Refining an antibody Fv against an actinomycete metallopeptidase family protein

The target is a metallopeptidase family protein from Actinomycetes. The site is a mostly helical surface where polar and charged side chains lie beside hydrophobic ones.

Target sequence: MVDVSPERFDALVDEAIDRIPTQFLDQLDQVIIQVHPYNLDEPTLLGLYEGIPLTERSNNHWGPPDQISLYRDMLCRISRTEEELVEQIRVTLLHEIGHYFGLEEEDLDRLGYG

Starting Fv: VH: QVQLVQSGAEVKKPGASVKVSCKASGYTFLFYPLNWMRQAPGQGLEWMGWILVFVGITKYADKFQGRVTFTLDTSISTAYMELSRLRSDDTAVYYCARDDLILLASLYWGQGTLVTVSS VL: DVVMTQSPLSLPVTLGQPASISCRSSQSLDRSSGNSGLHWYLQKPGQSPQLLIYKGSNRASGVPDRFSGSGSGTDFTLKISRVEAEDVGVYYCMQDFKSPFTFGQGTKLEIK

Computed backbone of the complex, before any changes:
Amino acid sequence: MVDVSPERFDALVDEAIDRIPTQFLDQLDQVIIQVHPYNLDEPTLLGLYEGIPLTERSNNHWGPPDQISLYRDMLCRISRTEEELVEQIRVTLLHEIGHYFGLEEEDLDRLGYG
Amino acid sequence: QVQLVQSGAEVKKPGASVKVSCKASGYTFLFYPLNWMRQAPGQGLEWMGWILVFVGITKYADKFQGRVTFTLDTSISTAYMELSRLRSDDTAVYYCARDDLILLASLYWGQGTLVTVSS
Amino acid sequence: DVVMTQSPLSLPVTLGQPASISCRSSQSLDRSSGNSGLHWYLQKPGQSPQLLIYKGSNRASGVPDRFSGSGSGTDFTLKISRVEAEDVGVYYCMQDFKSPFTFGQGTKLEIK
Repeated sequence: MVDVSPERFDALVDEAIDRIPTQFLDQLDQVIIQVHPYNLDEPTLLGLYEGIPLTERSNNHWGPPDQISLYRDMLCRISRTEEELVEQIRVTLLHEIGHYFGLEEEDLDRLGYG
Repeated sequence: QVQLVQSGAEVKKPGASVKVSCKASGYTFLFYPLNWMRQAPGQGLEWMGWILVFVGITKYADKFQGRVTFTLDTSISTAYMELSRLRSDDTAVYYCARDDLILLASLYWGQGTLVTVSS
Repeated sequence: DVVMTQSPLSLPVTLGQPASISCRSSQSLDRSSGNSGLHWYLQKPGQSPQLLIYKGSNRASGVPDRFSGSGSGTDFTLKISRVEAEDVGVYYCMQDFKSPFTFGQGTKLEIK
């Protein structure tokens, strides 16, 4: 279990984002990335994508921006070092970005983002 | 080993179109972004755009918008770049390149395809 | 668009001597982590470009340690501590911080 301040965690999120290809990040203009301590309904979640996947969008999409949530407490709990934490954040982001692209869990497992 | 093998050299007249292929092997084609670049004789490298292979989403440099199209045939792991309304200043070597997901930079490049536009 | 400006554009060097190539961007390429969206490529005569340095200062696999990258913000430098004959070619800096991706004009390194 790695112990980092909220400010340090946010810096490690920035580093993880730096490890994601710009082409994927360009697709997240309409997606908000947020950090929460934990998910109220499922406290063991590392991340969650909430929204309409890109492959299912219509021209008339209405509503709040899509969200990718990262859950700090669980990410820190499963990580032994800051480097492991950055990698866990990166994999979690790629997993949730995959959901934005409409990938199923089987597809994400084949990519190594499961 | 990752390989990108491009189609052979082409000679075209002004006003025509050209379609360059880029056949991928040694990795799962669907999972990696591809970039397209070109290089006019004696000149520097120029980015034309990218394609996100799995979803088919494209980004084109403004200079080529309206004249370039990136497409895929995933059944044969091949990407295509088509450039229309060719002009003499489109004479160049055209490259496809795949990003490395660890380095986050274009590590693997095709051998290049010379397209000559002459009357 | 981010404009990438290299200097010098022509760089004749004596074998075994150091070489230095500058790249300046029209806007900062820094990411929050301290890494830069800046890469260096070498195109040897008759070949496709090859990656040398990624994210400002990291050597790609198989690149000799005589190559080093440094800098941040808008100012970046590629250094070769001792130029060898196989280092001949055109060096490009390239940014992928922001679409559209852009290259510097190239620096042609030649042996005197």

Binder residues carry H: or L: for the heavy or light chain, target residues have no prefix, and numbering runs sequentially along each chain. However plausible they look, all the structures and binding effects here are computed, not measured.

The first trial is H:Pro33Gly + L:Phe101Gly. The CDR-H1 proline rests against Gln23 and Phe24, and the CDR-L3 phenylalanine against Thr22 and Gln23. The predicted effect is to weaken binding. No reliable pose emerges, but removing both rings probably leaves the surface around Gln23 poorly covered.

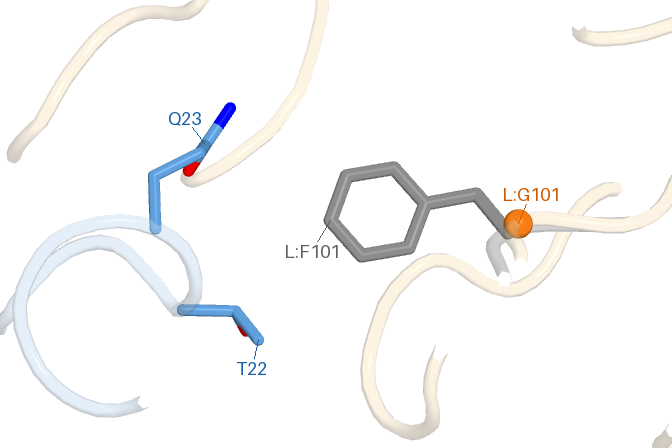
L:Phe101Gly laid onto the earlier pose near Thr22 and Gln23, with the old side chain gray, the new residue orange and the target's residues blue. Each close-up shows one of several predicted models, with close polar atoms joined by dashes; the text counts only contacts that most of the models share.

Next comes H:Leu104Gly + L:Asp96Asn. The CDR-H3 leucine lies across Arg19, Ile20 and Pro21, while the CDR-L3 aspartate shares a backbone hydrogen bond with Thr22. Against the best design so far, still the starting one, the variant ranks about equal in predicted binding and is not kept. Its pose is uncertain. The leucine may be dispensable, or the changes may offset each other.

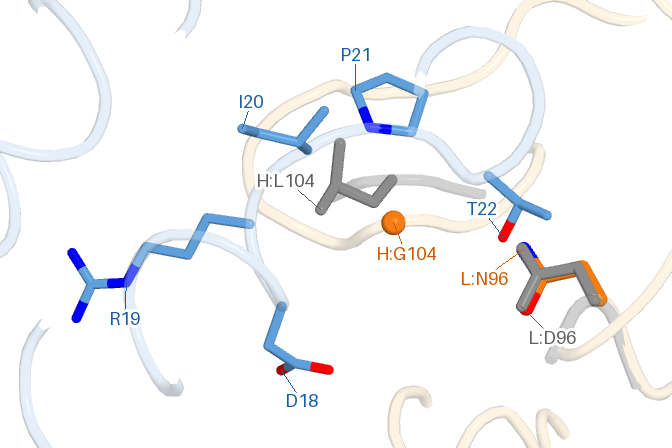
H:Leu104Gly + L:Asp96Asn beside the target stretch from Asp18 to Thr22.

In CDR-H2, H:Leu52Trp + H:Ile57Thr replaces a leucine touching Gln23, Phe24 and Gln27, and an isoleucine touching Gln27. In the model, this seems to disfavor complex formation. Without a dependable pose, crowding by tryptophan and lost packing from the smaller, polar threonine are both possible causes.

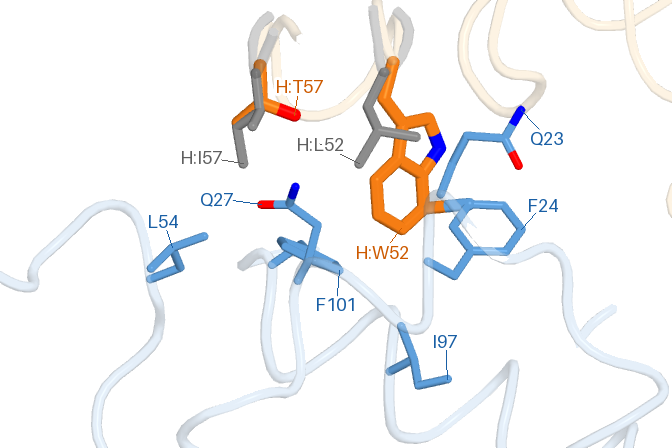
H:Leu52Trp + H:Ile57Thr with the target's Gln23, Phe24, Gln27 and Phe101.

H:Leu52His + H:Leu104Lys revisits the leucines that sit against Phe24 and Pro21, respectively. The variant is predicted to behave as a poorer binder, and it cannot be placed with confidence. Histidine may be too polar a neighbor for Phe24, or lysine may be repelled by Arg19.

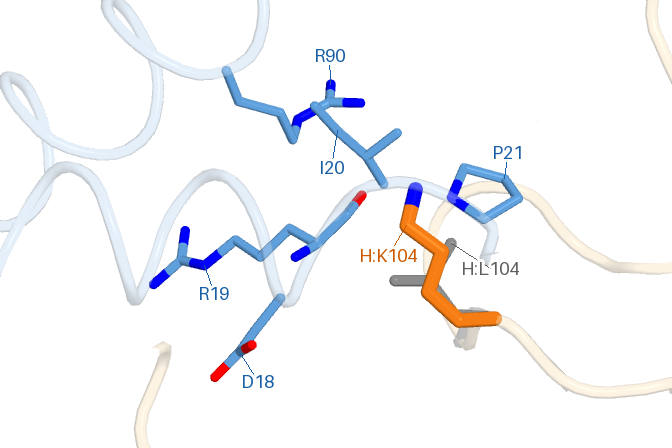
H:Leu104Lys laid onto the earlier pose, near Arg19, Ile20, Pro21 and Arg90.

H:Ile57Arg + L:Phe97Leu alters the isoleucine beside Gln27 and a CDR-L3 phenylalanine that only grazes Thr22. The result is a predicted loss of affinity. The new contacts are unresolved, though a long, charged arginine may be a poor substitute for compact, nonpolar isoleucine. The light-chain change could also contribute.

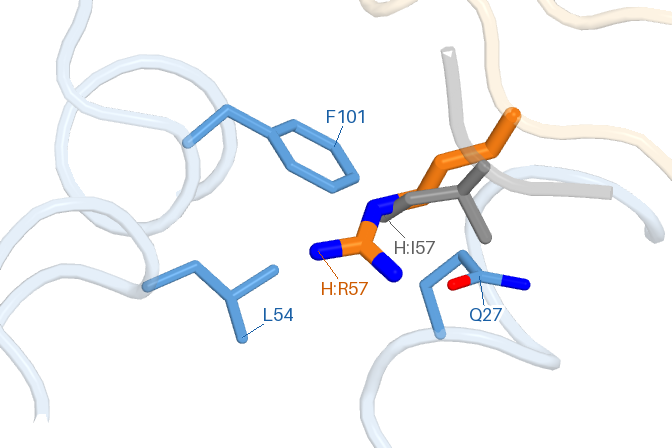
H:Ile57Arg with the target's Gln27, Leu54 and Phe101.

H:Phe54Leu + L:Phe97Tyr changes the CDR-H2 ring that meets Leu103, along with that same ring near Thr22. Computed affinity appears about the same, so the starting design stays. The new leucine reaches Leu103 and Leu111, suggesting that an aliphatic side chain can serve here, and the tyrosine still only brushes Thr22.

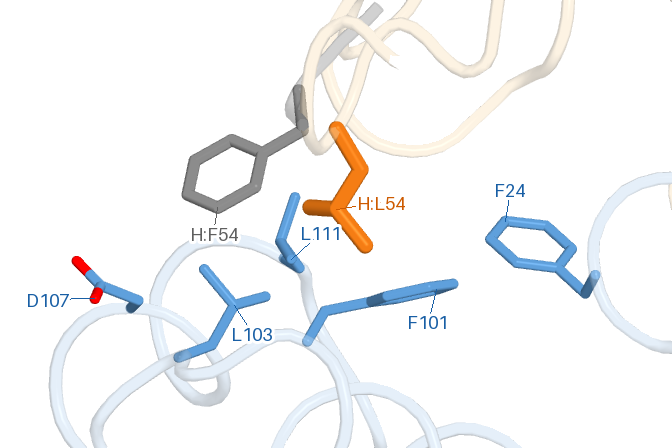
H:Phe54Leu among the target's Phe24, Phe101, Leu103 and Leu111.

L:Phe101Tyr, tried alone, adds a hydroxyl to the ring lying against Thr22 and Gln23. What this does to predicted binding is weaken it. There is no trustworthy pose, but the position may lack either room or a hydrogen-bond partner for the hydroxyl.

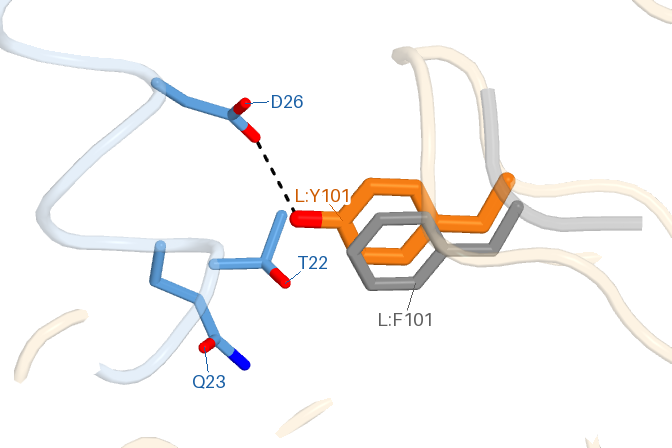
L:Phe101Tyr near Thr22, Gln23 and Asp26.

H:Pro33Ala + H:Leu104Gln replaces the proline against Gln23 and Phe24 and the leucine spanning Arg19 to Pro21. Compared with the best design so far, it ranks lower for predicted binding, and its placement is unclear. Both variants lacking the proline have lost ground, whereas one lacking the leucine holds level, which points tentatively to the proline.

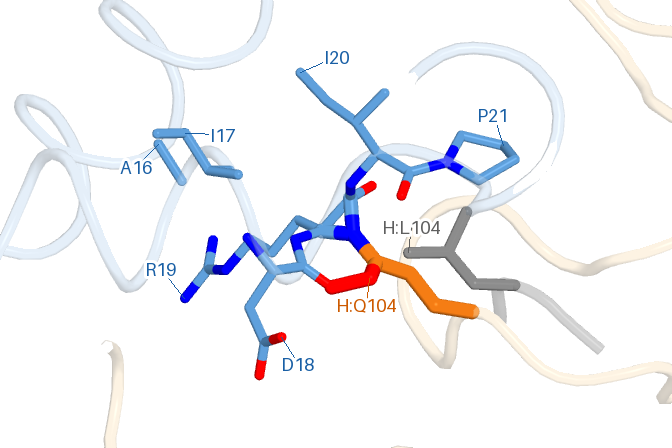
H:Leu104Gln alongside the target stretch from Ala16 to Pro21.

H:Phe29Ser + H:Ile102Glu makes two hydrophobic residues polar, in CDR-H1 and CDR-H3. Neither original residue touches the target consistently. The model suggests that the pair strongly favors complex formation, and it becomes the best design so far. The serine just grazes Tyr113 and the glutamate Arg90, too little to explain so large a gain. However, H:Leu30 now meets Leu111, and H:Phe31 gains the target's Phe24 and Phe101. Perhaps the loops settle better onto this hydrophobic patch, helped by attraction between glutamate and Arg90, but neither change can be credited alone.

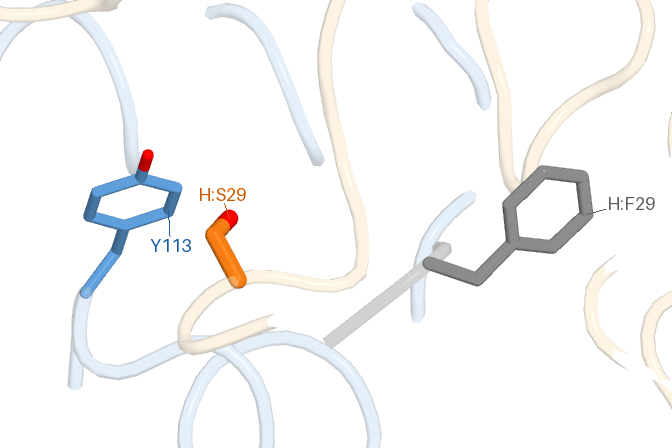
H:Phe29Ser near Tyr113, with the earlier binder laid onto the variant's pose.

On that background, L:Arg31His + L:Ser99Asn changes a CDR-L1 arginine that contacts Asp18 and hydrogen-bonds to Thr22, and a CDR-L3 serine that hydrogen-bonds to Asp26. The variant is modelled as a roughly equivalent binder and is set aside. Histidine keeps Asp18 but loses the Thr22 bond, while asparagine preserves the bond to Asp26. Asp26 also gains packing from H:Trp50 and a salt bridge with H:Lys59, so gains and losses may cancel.

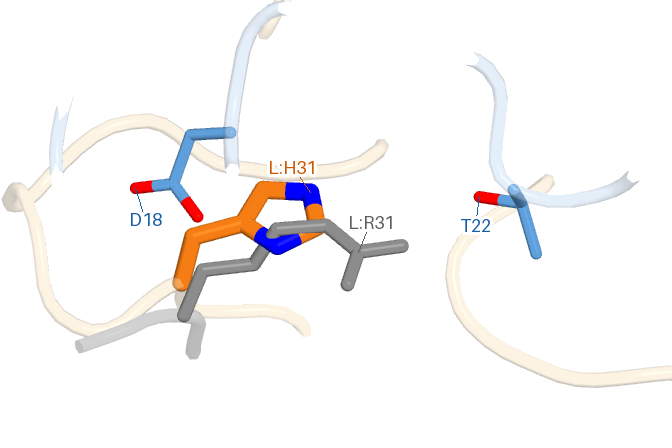
L:Arg31His beside Asp18 and Thr22.

H:Phe31Arg + H:Ile57Leu follows. The phenylalanine nestles against the target's Phe24, Phe101 and Leu111, and the isoleucine now lies against its Leu54 and Phe101. Predicted affinity comes out lower than for the best design so far. Arginine keeps only Leu111, and leucine only Phe101. H:Phe54 trades Asp107 for Phe24, and H:Asp99 loses its hydrogen bond to Gln23. Putting a charge into an aromatic cluster is a likely cost, though leucine's different branching may matter too.

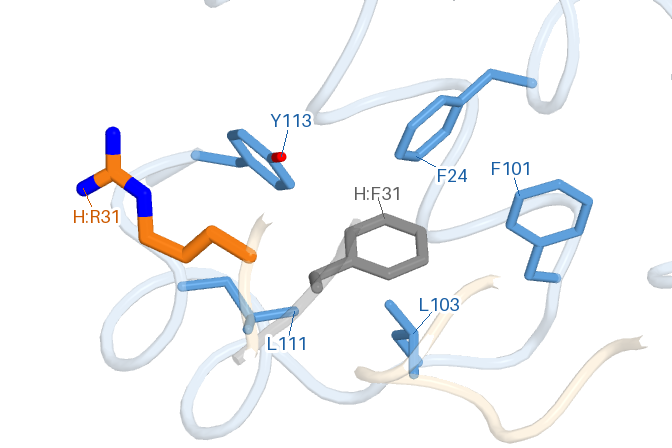
H:Phe31Arg with the target's Phe24, Phe101, Leu111 and Tyr113.

H:Ile57Trp changes only that isoleucine against the target's Leu54 and Phe101. Its effect is to weaken predicted binding sharply. No convincing pose is found, but the indole is probably too bulky. Threonine, arginine and leucine here also belong to losing variants, though always with a second change.

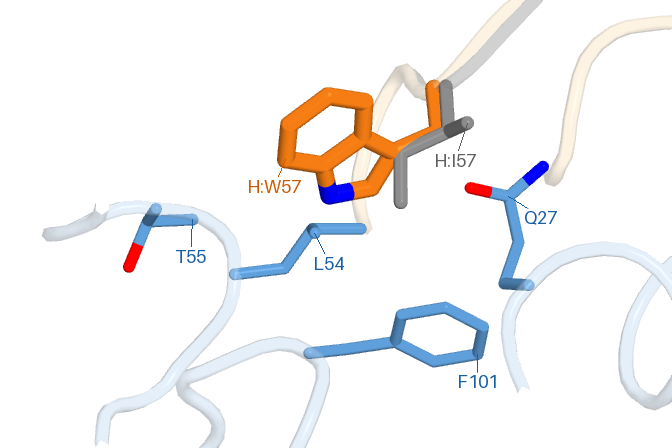
H:Ile57Trp near the target's Gln27, Leu54, Thr55 and Phe101.

H:Leu30Thr + L:Asp96Asn changes the CDR-H1 leucine resting on Leu111 and the aspartate with the backbone bond to Thr22. In the prediction, this seems to favor complex formation, and both changes are carried forward. Threonine scarcely reaches Leu111, asparagine retains the backbone bond, and L:Phe97 gains its own backbone hydrogen bond with Thr22. Removing a negative charge near an acidic stretch of the target may help. Still, the asparagine's earlier pairing gives only a tie, and neither change is tested alone.

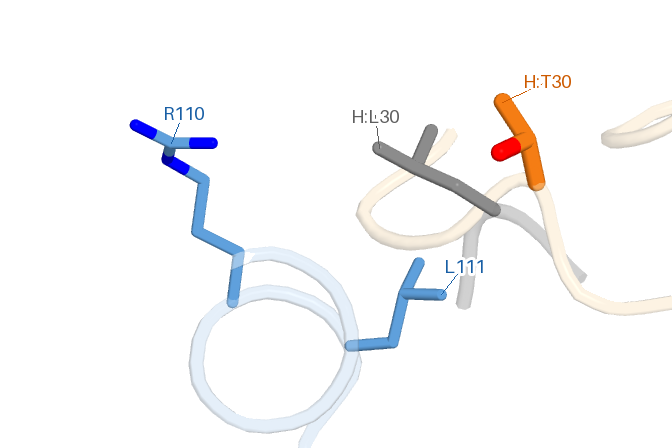
H:Leu30Thr beside Arg110 and Leu111.

H:Leu101Met replaces a CDR-H3 leucine that contacts Pro21 and Phe24 and shares a backbone hydrogen bond with Arg90. The variant is predicted to behave as an improved binder and is kept. Methionine preserves those contacts and adds Leu94, probably because its longer, flexible chain reaches further. The bond between L:Phe97 and Thr22 disappears, so it seems inessential.

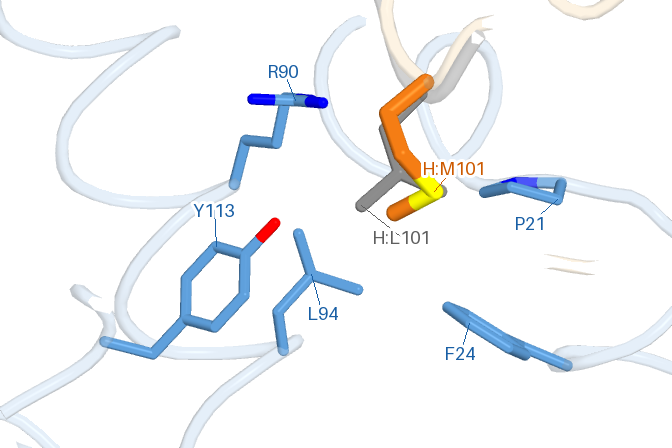
H:Leu101Met among Pro21, Phe24, Arg90 and Leu94.

This is the best design overall, far ahead of the start in predicted binding and with a confidently modelled interface. It carries H:Phe29Ser + H:Leu30Thr + H:Leu101Met + H:Ile102Glu + L:Asp96Asn.

Final Fv: VH: QVQLVQSGAEVKKPGASVKVSCKASGYTSTFYPLNWMRQAPGQGLEWMGWILVFVGITKYADKFQGRVTFTLDTSISTAYMELSRLRSDDTAVYYCARDDMELLASLYWGQGTLVTVSS VL: DVVMTQSPLSLPVTLGQPASISCRSSQSLDRSSGNSGLHWYLQKPGQSPQLLIYKGSNRASGVPDRFSGSGSGTDFTLKISRVEAEDVGVYYCMQNFKSPFTFGQGTKLEIK

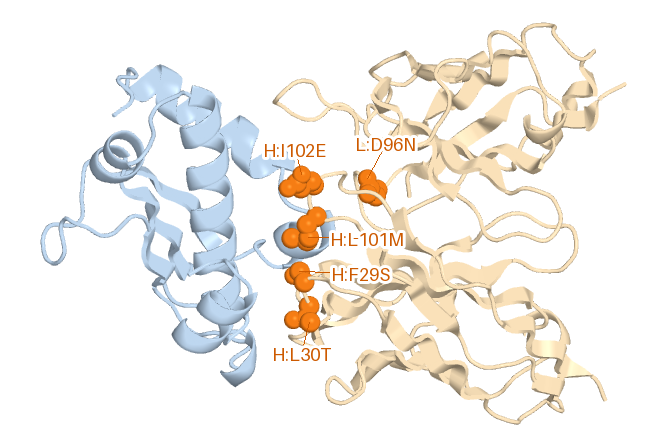
The whole final complex, with the target pale blue, the binder pale orange and side chains that differ from the start as orange spheres.

The predictions favor a binder that covers the target's Phe24, Phe101, Leu103 and Leu111 with well-fitted hydrophobic side chains: H:Phe31, H:Leu52, H:Val55 and H:Ile57, with phenylalanine or perhaps leucine at H:54. Flexible H:Met101 extends that cover to Leu94, while H:Pro33 and L:Phe101 flank Gln23. The polar surface takes hydrogen bonds, from H:Asp99 to Gln23, L:Ser33 to Asp18, L:Arg31 and L:Asn96 to Thr22, and L:Ser99 to Asp26. At the margins, the favored combination has polar residues at H:29, H:30 and H:102.

The clearest things to avoid are tryptophan at H:57 and tyrosine at L:101. Paired changes also argue, less firmly, against losing H:Pro33, replacing H:Leu52 with a ring, or putting positive charge into the hydrophobic contacts.